Notebook: editing a two-helix minibinder against a DUF2271 domain

The target is a DUF2271 domain-containing protein from Thalassotalea, possibly one domain of a longer chain. Every structure and outcome in these notes is a model's prediction, and none has been measured at the bench.

Target sequence: MCKLLAIASLVITASAYAQSPLQLEIAIPRLQVAEYHKPYVAVWLEDQKRNTTQIAVWYDIEMENGKGEEWLADLRQWWRRGGRKLEMPIDGITGATKGPGSHIITLELASLLKNQRSGEYKIRVEASREVGGRELLQIPITLPIKSKDLPISVAGKRELDHITLTIKE

Starting binder: SLEEMAREIAELEAELDEMDDELDDLQDQYLAVVKSSDGSAEEAARLAARIEALKDEFDALQRRLSRLKKDYFNQ

Predicted starting complex, target first:
């Protein structure tokens, strides 16, 4: 089935797959607990020198007098790796907490990594829930991404169900 | 007291940060073993078990910290 199309695609599109936007699915589980709060979630990209590029921060942005910011430090790794120095909110990055279900972030790596595109990186997703636990998941990647290396899925234990990196269609 | 709660919060945060650094180091070691052509499956399994145990300990302390912070911020 794919053999006839592969010949034509090889001539025209060899590099196009490396340029396609990526999608990061963050699956937040439905927990059966007495006191449930939606998790704070931070998503960032790290290089091998631990330089960080912020992608998303979901927190209680609507809480009166900025009190939702008091819990950002529970994202321990994110906080220490630059989060504590950020002035919230940040357009394009910050947003409200999300409930159970799958949530999609489009990753435009060319825009995120203006100065250095090739190399080894980690996509990191940290979740922390008030009166709950904390979980940090990561997807190691090598840029430029080859479409044959995707999808990549990483399962969580409790605060995150899974994260999945795919090519946006 | 609020002073005792603040001190305990700081102590828990410091302990969690140290555990996070250890987790990063263990995960880097694990990836290096798994990527090596002569990497030991036994060593990879040992590292994975240590990582999971440390994650469980981290989660327990984080839950304690979160409850303490809720009490602290409410009073």
């Amino acid at each position: 089935m794919c053999k006839l199309l592969a010949i034509a695609s090889l001539v025209i599109t060899a590099s196009a797959y490396a340029q396609s936007p990526l999608q990061l699915e963050i699956a937040i589980p439905r927990l059966q607990v007495a006191e449930y709060h939606k998790p704070y979630v931070a998503v960032w990209l790290e290089d091998q020198k631990r330089n960080t590029t912020q992608i998303a921060v979901w927190y209680d942005i609507e809480m009166e007098n900025g009190k939702g910011e008091e819990w950002l430090a529970d994202l321990r790794q994110w906080w220490r790796r630059g989060g504590r120095k950020l002035e919230m909110p940040i357009d394009g990055i910050t947003g409200a907490t999300k409930g159970p279900g799958s949530h999609i972030i489009t990753l435009e790596l060319a825009s995120l990594l203006k100065n250095q595109r090739s190399g080894e990186y980690k996509i990191r997703v940290e979740a922390s829930r008030e009166v709950g636990g904390r979980e940090l998941l990561q997807i190691p990647i090598t840029l430029p991404i080859k479409s044959k290396d995707l999808p990549i899925s990483v399962a969580g234990k409790r605060e995150l169900d899974h994260i999945t990196l795919t090519i946006k269609e | 007291s609020l002073e005792e709660m603040a001190r305990e919060i700081a102590e828990l945060e410091a302990e969690l940060d140290e555990m996070d650094d250890e987790l990063d180091d263990l995960q880097d070691q694990y990836l290096a073993v798994v990527k090596s052509s002569d990497g030991s499956a036994e060593e990879a399994a040992r590292l994975a078990a240590r990582i999971e145990a440390l994650k469980d300990e981290f989660d327990a302390l984080q839950r304690r910290l979160s409850r303490l912070k809720k009490d602290y911020f409410n009073q």

The starting binder has 75 residues and lays two helices on the target. Helix 1 is rich in acids: E13, D17, D20 and D21 face target R76, R80 and R134, while D24 and D28 reach target R81, R124 and K122. Helix 2 runs along the target strand from R129 to R134. There F58 and Q62 lie on R134, R63 sits over G132 and G133, and S66 hydrogen-bonds to the backbone of V131. Near its end K69, K70 and F73 gather around target E70, W71 and D74, and at its other end E52 and D56 pair with target K157. This is the first parent sequence.

Step 1 combines L16F, D20L and Q62F. L16 has no lasting contact; D20 hydrogen-bonds to target Q77 and pairs with R80 and R134, though it also sits near the acid E126; Q62 hydrogen-bonds to S128 and the D74 backbone and lies on R134. The triple variant is annotated as affinity-preserving by the model, so the parent sequence stays. F16 now rests on R76, L20 on R76, Q77 and R80, and F62 on D74, G132, G133 and R134. Greasy contact probably replaces the lost polar contacts at about equal value.

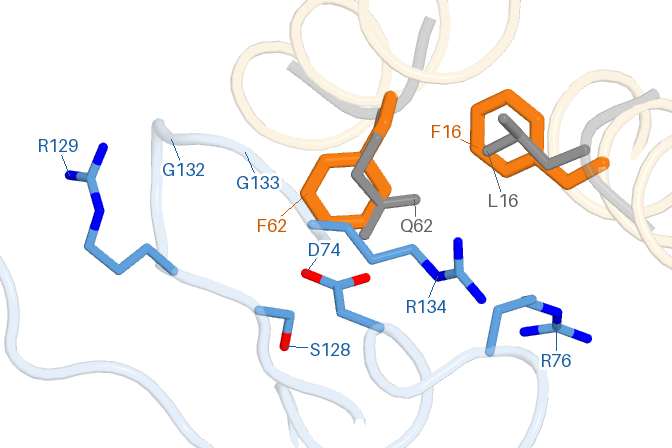
Close-up of Q62F and L16F, with the old side chains gray, the new ones orange, and target residues including D74, R76, G133 and R134 blue. Throughout, dashed lines are the polar contacts of just the one model drawn; the text follows the consensus of the predictions, so the two can differ.

Step 2 combines L31I, D59S, R63F and K69Q. L31 packs on target P140, D59 hydrogen-bonds to the R134 backbone, R63 covers G132 and G133 and pairs with E159, and K69 packs on W71 and pairs with D74. When these edits are modeled together, the complex is strongly destabilized, and the parent sequence stays. I31 and Q69 only graze P140 and D74, while S59 and F63 hold nothing steadily. Losing the charges of R63 and K69 beside target acids is a likely part of the cost.

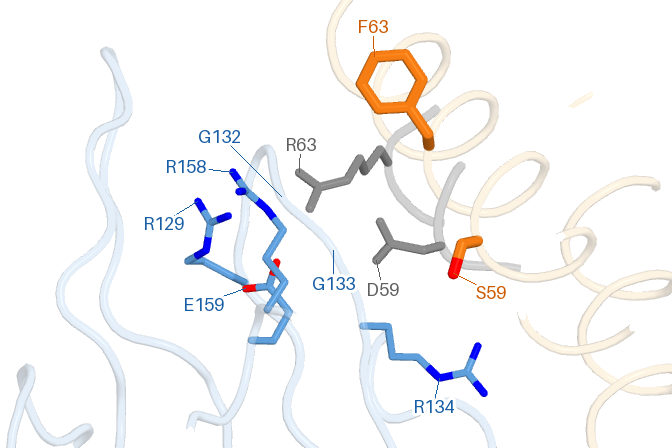
Close-up of R63F and D59S near target G132, G133, R134, R158 and E159.

Step 3 combines E13L, D20E, F58L and K69I. E13 packs on and pairs with target R76, D20 serves Q77, R80 and R134, F58 packs on R76 and R134, and K69 holds W71 and D74. The interaction made by this variant is predicted to lose a great deal of strength against the parent sequence, which stays. The model finds no placement it trusts, so there are no new contacts to read. E13L and K69I each remove a charge that had an opposite partner, which may contribute; D20E keeps its charge, and its share is unclear.

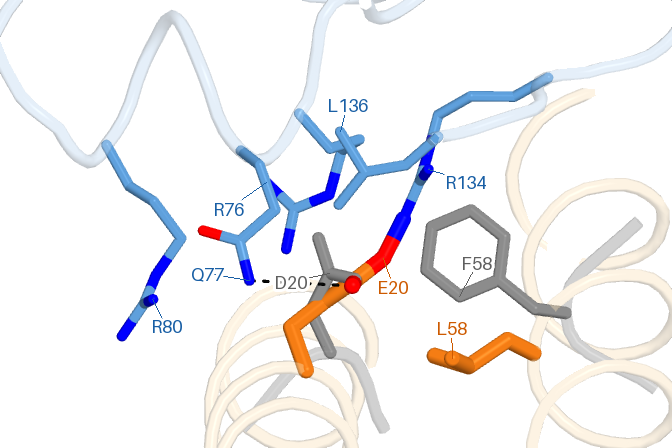
Close-up of D20E and F58L beside target R76, Q77, R80, R134 and L136.

Step 4 combines D21Y, D28E, Q62D and K69N. D21 pairs with target R80, D28 with K122 and K69 with D74, while Q62 hydrogen-bonds to S128 and the D74 backbone. Incorporating the four is predicted to reduce affinity severely, and the parent sequence stays. Again the binder has no reliable pose. One plausible factor is Q62D, which would set an acid close to the acid D74.

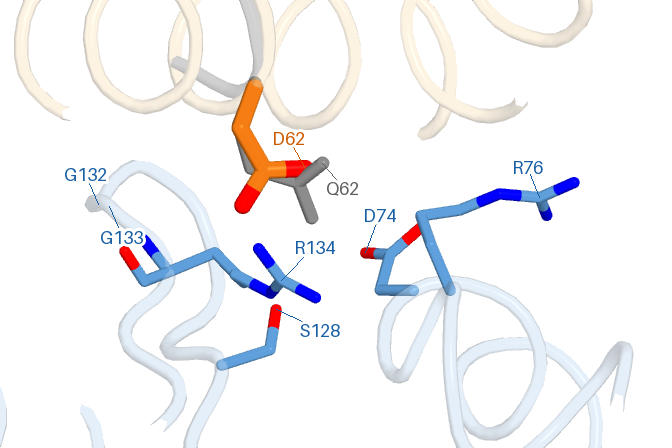
Close-up of Q62D laid onto the earlier design's pose, with target D74, R76, S128, G132, G133 and R134.

Step 5 combines Q27T, K55A, Q62F and F73L. Q27 brushes target R124 and Q138, K55 touches nothing lasting, Q62 has the polar contacts already described, and F73 packs on E70 and W71. Under these edits the interface with the target is expected to become stronger, and the variant becomes the parent sequence. F62 spreads over D74, G132, G133 and R134, L73 keeps both of its contacts, and K69 gains a hydrogen bond to the E70 backbone. The broader nonpolar contact of F62 may help, but the four edits are not separated.

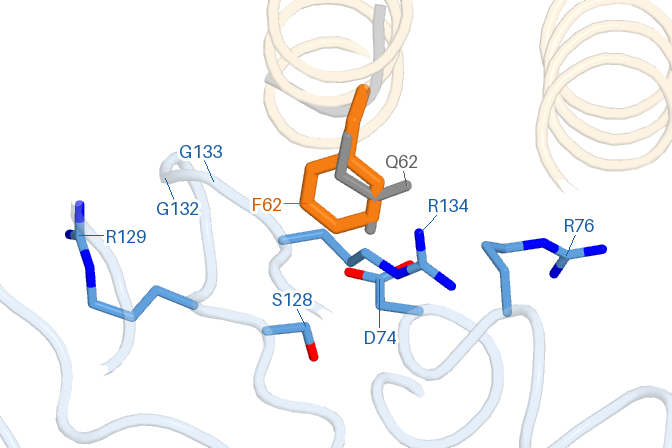
Close-up of Q62F over target D74, S128, G132, G133 and R134.

Step 6 combines D17K, D20T, L31R and E52M. D17 pairs with target R76 and R80, D20 with R80 and R134, and E52 with K157; L31 lightly touches Q138 and P140. The variant is annotated as strongly affinity-lowering by the model, and the parent sequence stays. No dependable pose emerges. D17K would put a positive charge among arginines, a likely source of repulsion.

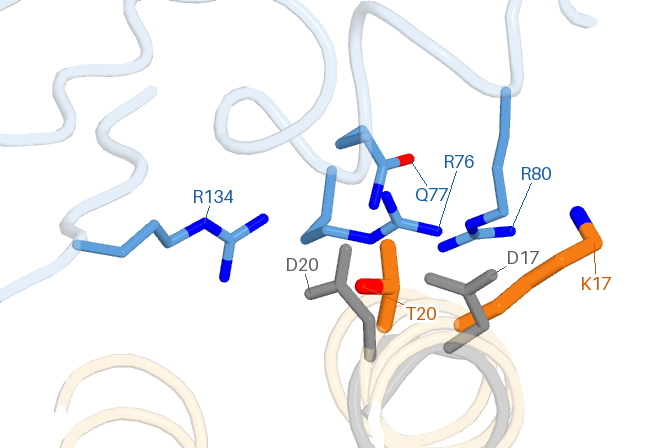
Close-up of D20T and D17K laid onto the earlier design's pose, with target R76, Q77, R80 and R134.

Step 7 combines E15R, T27Q, K35R and F62Q. E15 has no steady partner, T27 and K35 lightly touch target Q138 and P140, and F62 covers D74, G132, G133 and R134. When these edits are modeled, the complex is destabilized, and the parent sequence stays. Q62 recovers its hydrogen bonds to S128 and the D74 backbone but packs only on R134; R15, Q27 and R35 add little. The lost nonpolar contact at 62 probably outweighs the polar gain.

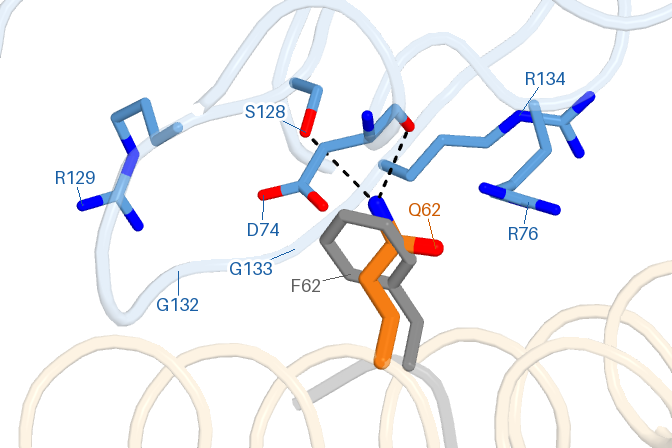
Close-up of F62Q with target D74, S128, G132, G133 and R134.

Step 8 combines D17Y, D21E, F58W and S66A. D17 pairs with target R76 and R80, D21 with R80, F58 packs on R134, and S66 hydrogen-bonds to the V131 backbone. The interaction made by this variant is predicted to be far weaker than that of the parent sequence, which stays. The pose is not trustworthy. D17Y gives up a charge facing two arginines, and S66A cannot make the side-chain hydrogen bond; either could matter.

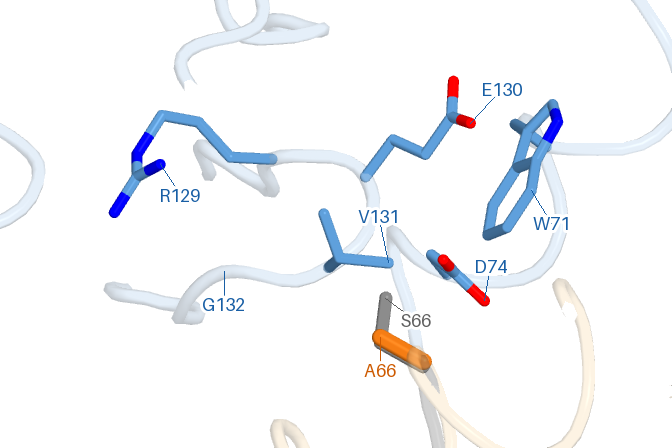
Close-up of S66A laid onto the earlier design's pose, near target W71, D74, E130 and V131.

Step 9 combines D20E, L31V, F58R and K69Q. D20 serves target Q77, R80 and R134, L31 brushes Q138 and P140, F58 packs on R134, and K69 holds E70, W71 and D74. Incorporating these edits is predicted to reduce affinity drastically, and the parent sequence stays. The model commits to no pose. F58R would bring a positive charge towards R134, which likely repels it.

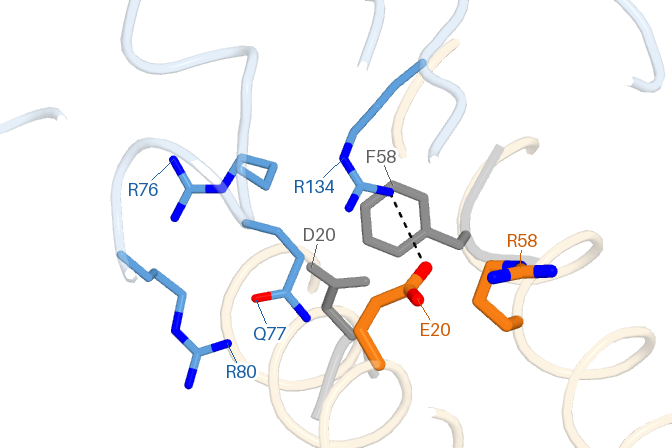
Close-up of D20E and F58R beside target R76, Q77, R80 and R134.

Step 10 combines D24S, K35F, R67I and K70M. D24 pairs with target R81 and R124, K35 skims P140, R67 pairs with E35 and packs on V131, and K70 pairs with E35 and E130 while packing on W71 and V131. Under these edits the interface is expected to become weaker, and the parent sequence stays. F35 gains P140 and I152, and M70 still packs on W71 and V131, but S24 keeps only a hydrogen bond to R124 and I67 barely meets V131. The lost charge pairs probably cost more than the added nonpolar contact returns.

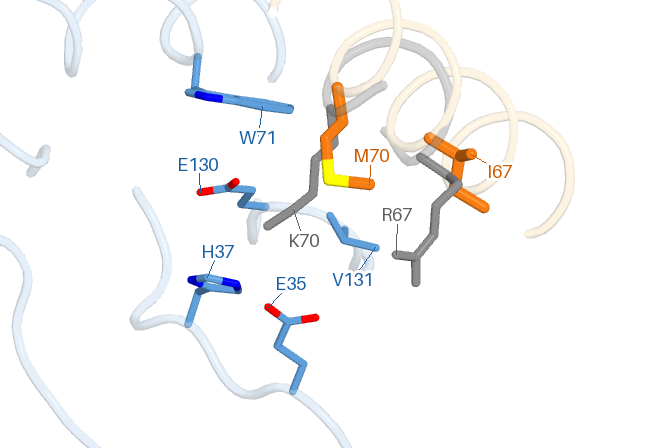
Close-up of K70M and R67I near target E35, H37, W71, E130 and V131.

Step 11 combines L31Y, F58Y and L65H. L31 brushes target Q138 and P140, F58 packs on R134, and L65 has no lasting contact. The variant is annotated as affinity-enhancing by the model and becomes the parent sequence. Y31 packs firmly on P140, Y58 stays on R134, and H65 lightly touches D74. A large aromatic ring suits a proline, which may explain part of the gain.

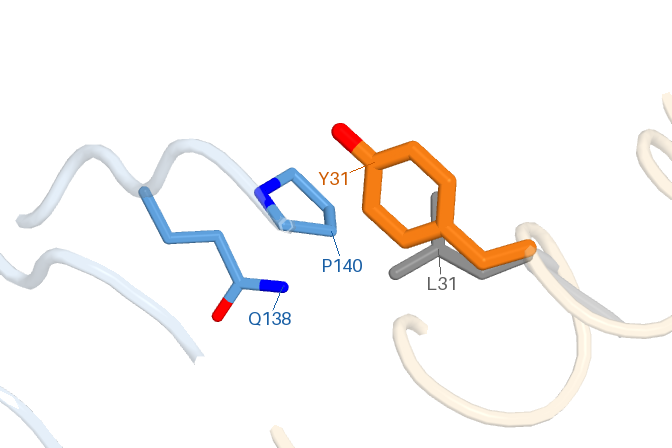
Close-up of L31Y with target Q138 and P140.

Step 12 combines E52Q, R67Y and L73I. E52 pairs with target K157, R67 packs on V131, and L73 packs on E70 and W71. When these edits are modeled, the complex is destabilized, and the parent sequence stays. Q52 hydrogen-bonds to and packs on K157, Y67 remains on V131, and I73 keeps W71 but leaves E70. Swapping a charge pair for a neutral contact at 52 may be one cause.

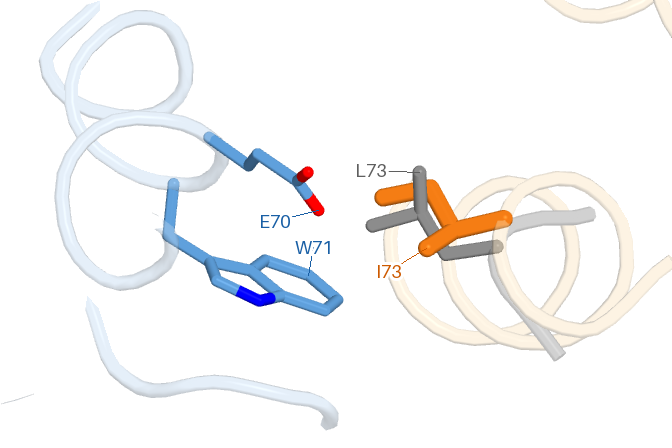
Close-up of L73I with target E70 and W71.

Step 13 combines E13W, D21E, F62Q and K70N. E13 pairs with target R76, D21 with R80, and K70 with E35 and E130; F62 packs on D74, S128, G132, G133 and R134. The interaction made by this variant is predicted to lose much of its strength against the parent sequence, which stays. W13 turns to W79, E21 scarcely reaches R80, Q62 keeps only G133 and R134 while hydrogen-bonding to R76, and N70 has a hydrogen bond to E130 in place of its charge pairs. Weaker charge pairing on both helices is a likely reason.

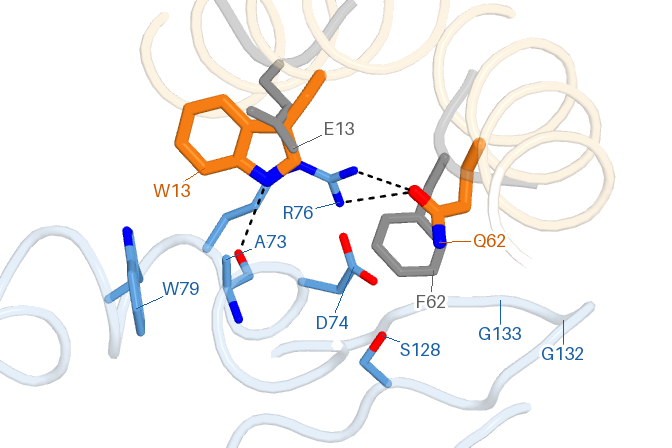
Close-up of F62Q and E13W with target D74, R76, W79, S128, G132 and G133.

Step 14 combines E13D, D20L, D24E and D59N. E13 pairs with target R76; D20 pairs with R80 and R134 but lies near E126; D24 pairs with R81 and R124; D59 hydrogen-bonds to the R134 backbone but lies near E159. Incorporating the four is predicted to boost affinity, and the variant becomes the parent sequence. D13 keeps the R76 pair, L20 packs on R76, Q77 and R80, E24 packs on Q77 and pairs with R124, and N59 packs on G133 and R134 while keeping its hydrogen bond. Removing negative charge near E126 and E159 may ease repulsion.

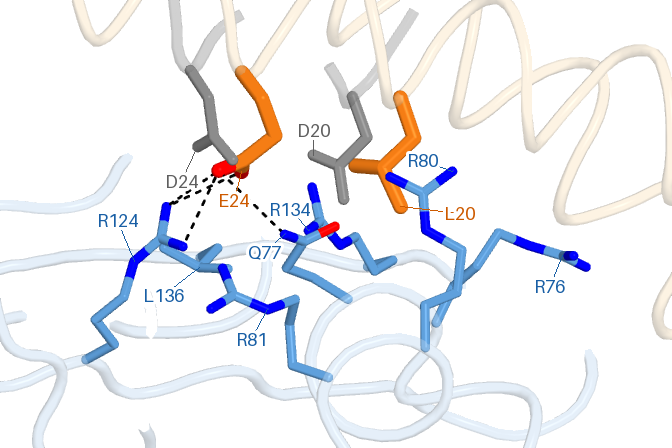
Close-up of D20L and D24E with target R76, Q77, R80, R81, R124, R134 and L136.

Step 15 combines D13K, N59D and F62Q. D13 pairs with target R76, N59 holds G133 and R134, and F62 covers D74, S128, G132, G133 and R134. Under these edits the interface is expected to become weaker, and the parent sequence stays. K13 now faces R76 with like charge, D59 returns to the neighborhood of E159, and Q62 keeps only G133 and R134. Repulsion at 13 is a likely contributor.

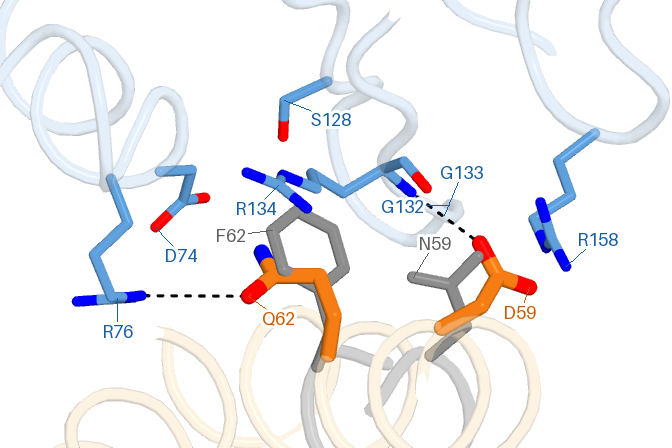
Close-up of F62Q and N59D with target D74, S128, G132, G133, R134 and R158.

The best design overall is therefore the one from step 14, with a confident predicted interface and a predicted affinity far above that of the starting binder.

Final binder: SLEEMAREIAELDAELDEMLDELEDLTDQYYAVVKSSDGSAEEAARLAARIEALADEYNALFRRHSRLKKDYLNQ

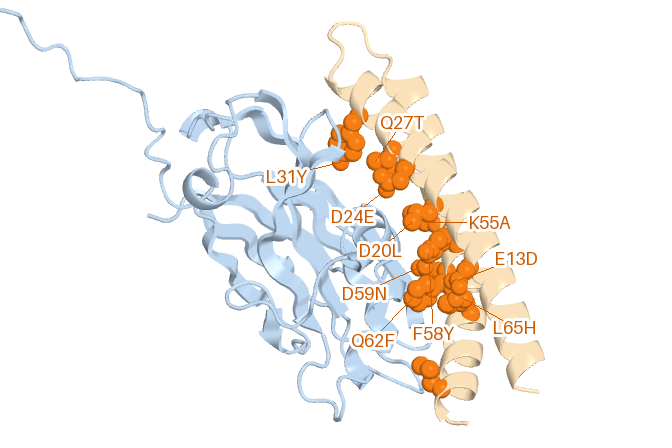
The whole final complex, with the target pale blue, the binder pale orange, and side chains that differ from the start shown as orange spheres.

Taken together, the predictions favor a binder that answers this target's charges and covers the flatter ground between them. On helix 1, positions 13, 17 and 21 want acids facing R76 and R80; lysine at 13 or 17 and bulky neutral residues at any of the three appear only in weakened variants. Even D21E appears only in such variants, so aspartate looks the safer choice there. Position 20 accepts leucine, while glutamate and threonine occur only in variants that fare far worse. Position 24 wants an acid for R124, and position 31 favors tyrosine against P140 over isoleucine, valine or arginine.

On helix 2, position 62 favors phenylalanine over D74 and the G132 to R134 stretch: every return to glutamine coincides with a predicted loss, though always in company. Position 58 suits tyrosine on R134, and 59 suits asparagine, which avoids a like charge near E159. Positions 69 and 70 want lysine beside D74, E35 and E130, and 67 does best with arginine. Leucine serves at 73 against W71, E52 is best kept acidic near K157 and R158, and S66 is best left able to bond to the V131 backbone. The main things to avoid are positive charge facing the arginines, acids near E126 or E159, and the loss of lysines that meet target acids. Because edits always came in groups, each of these is a leaning and not an isolated effect.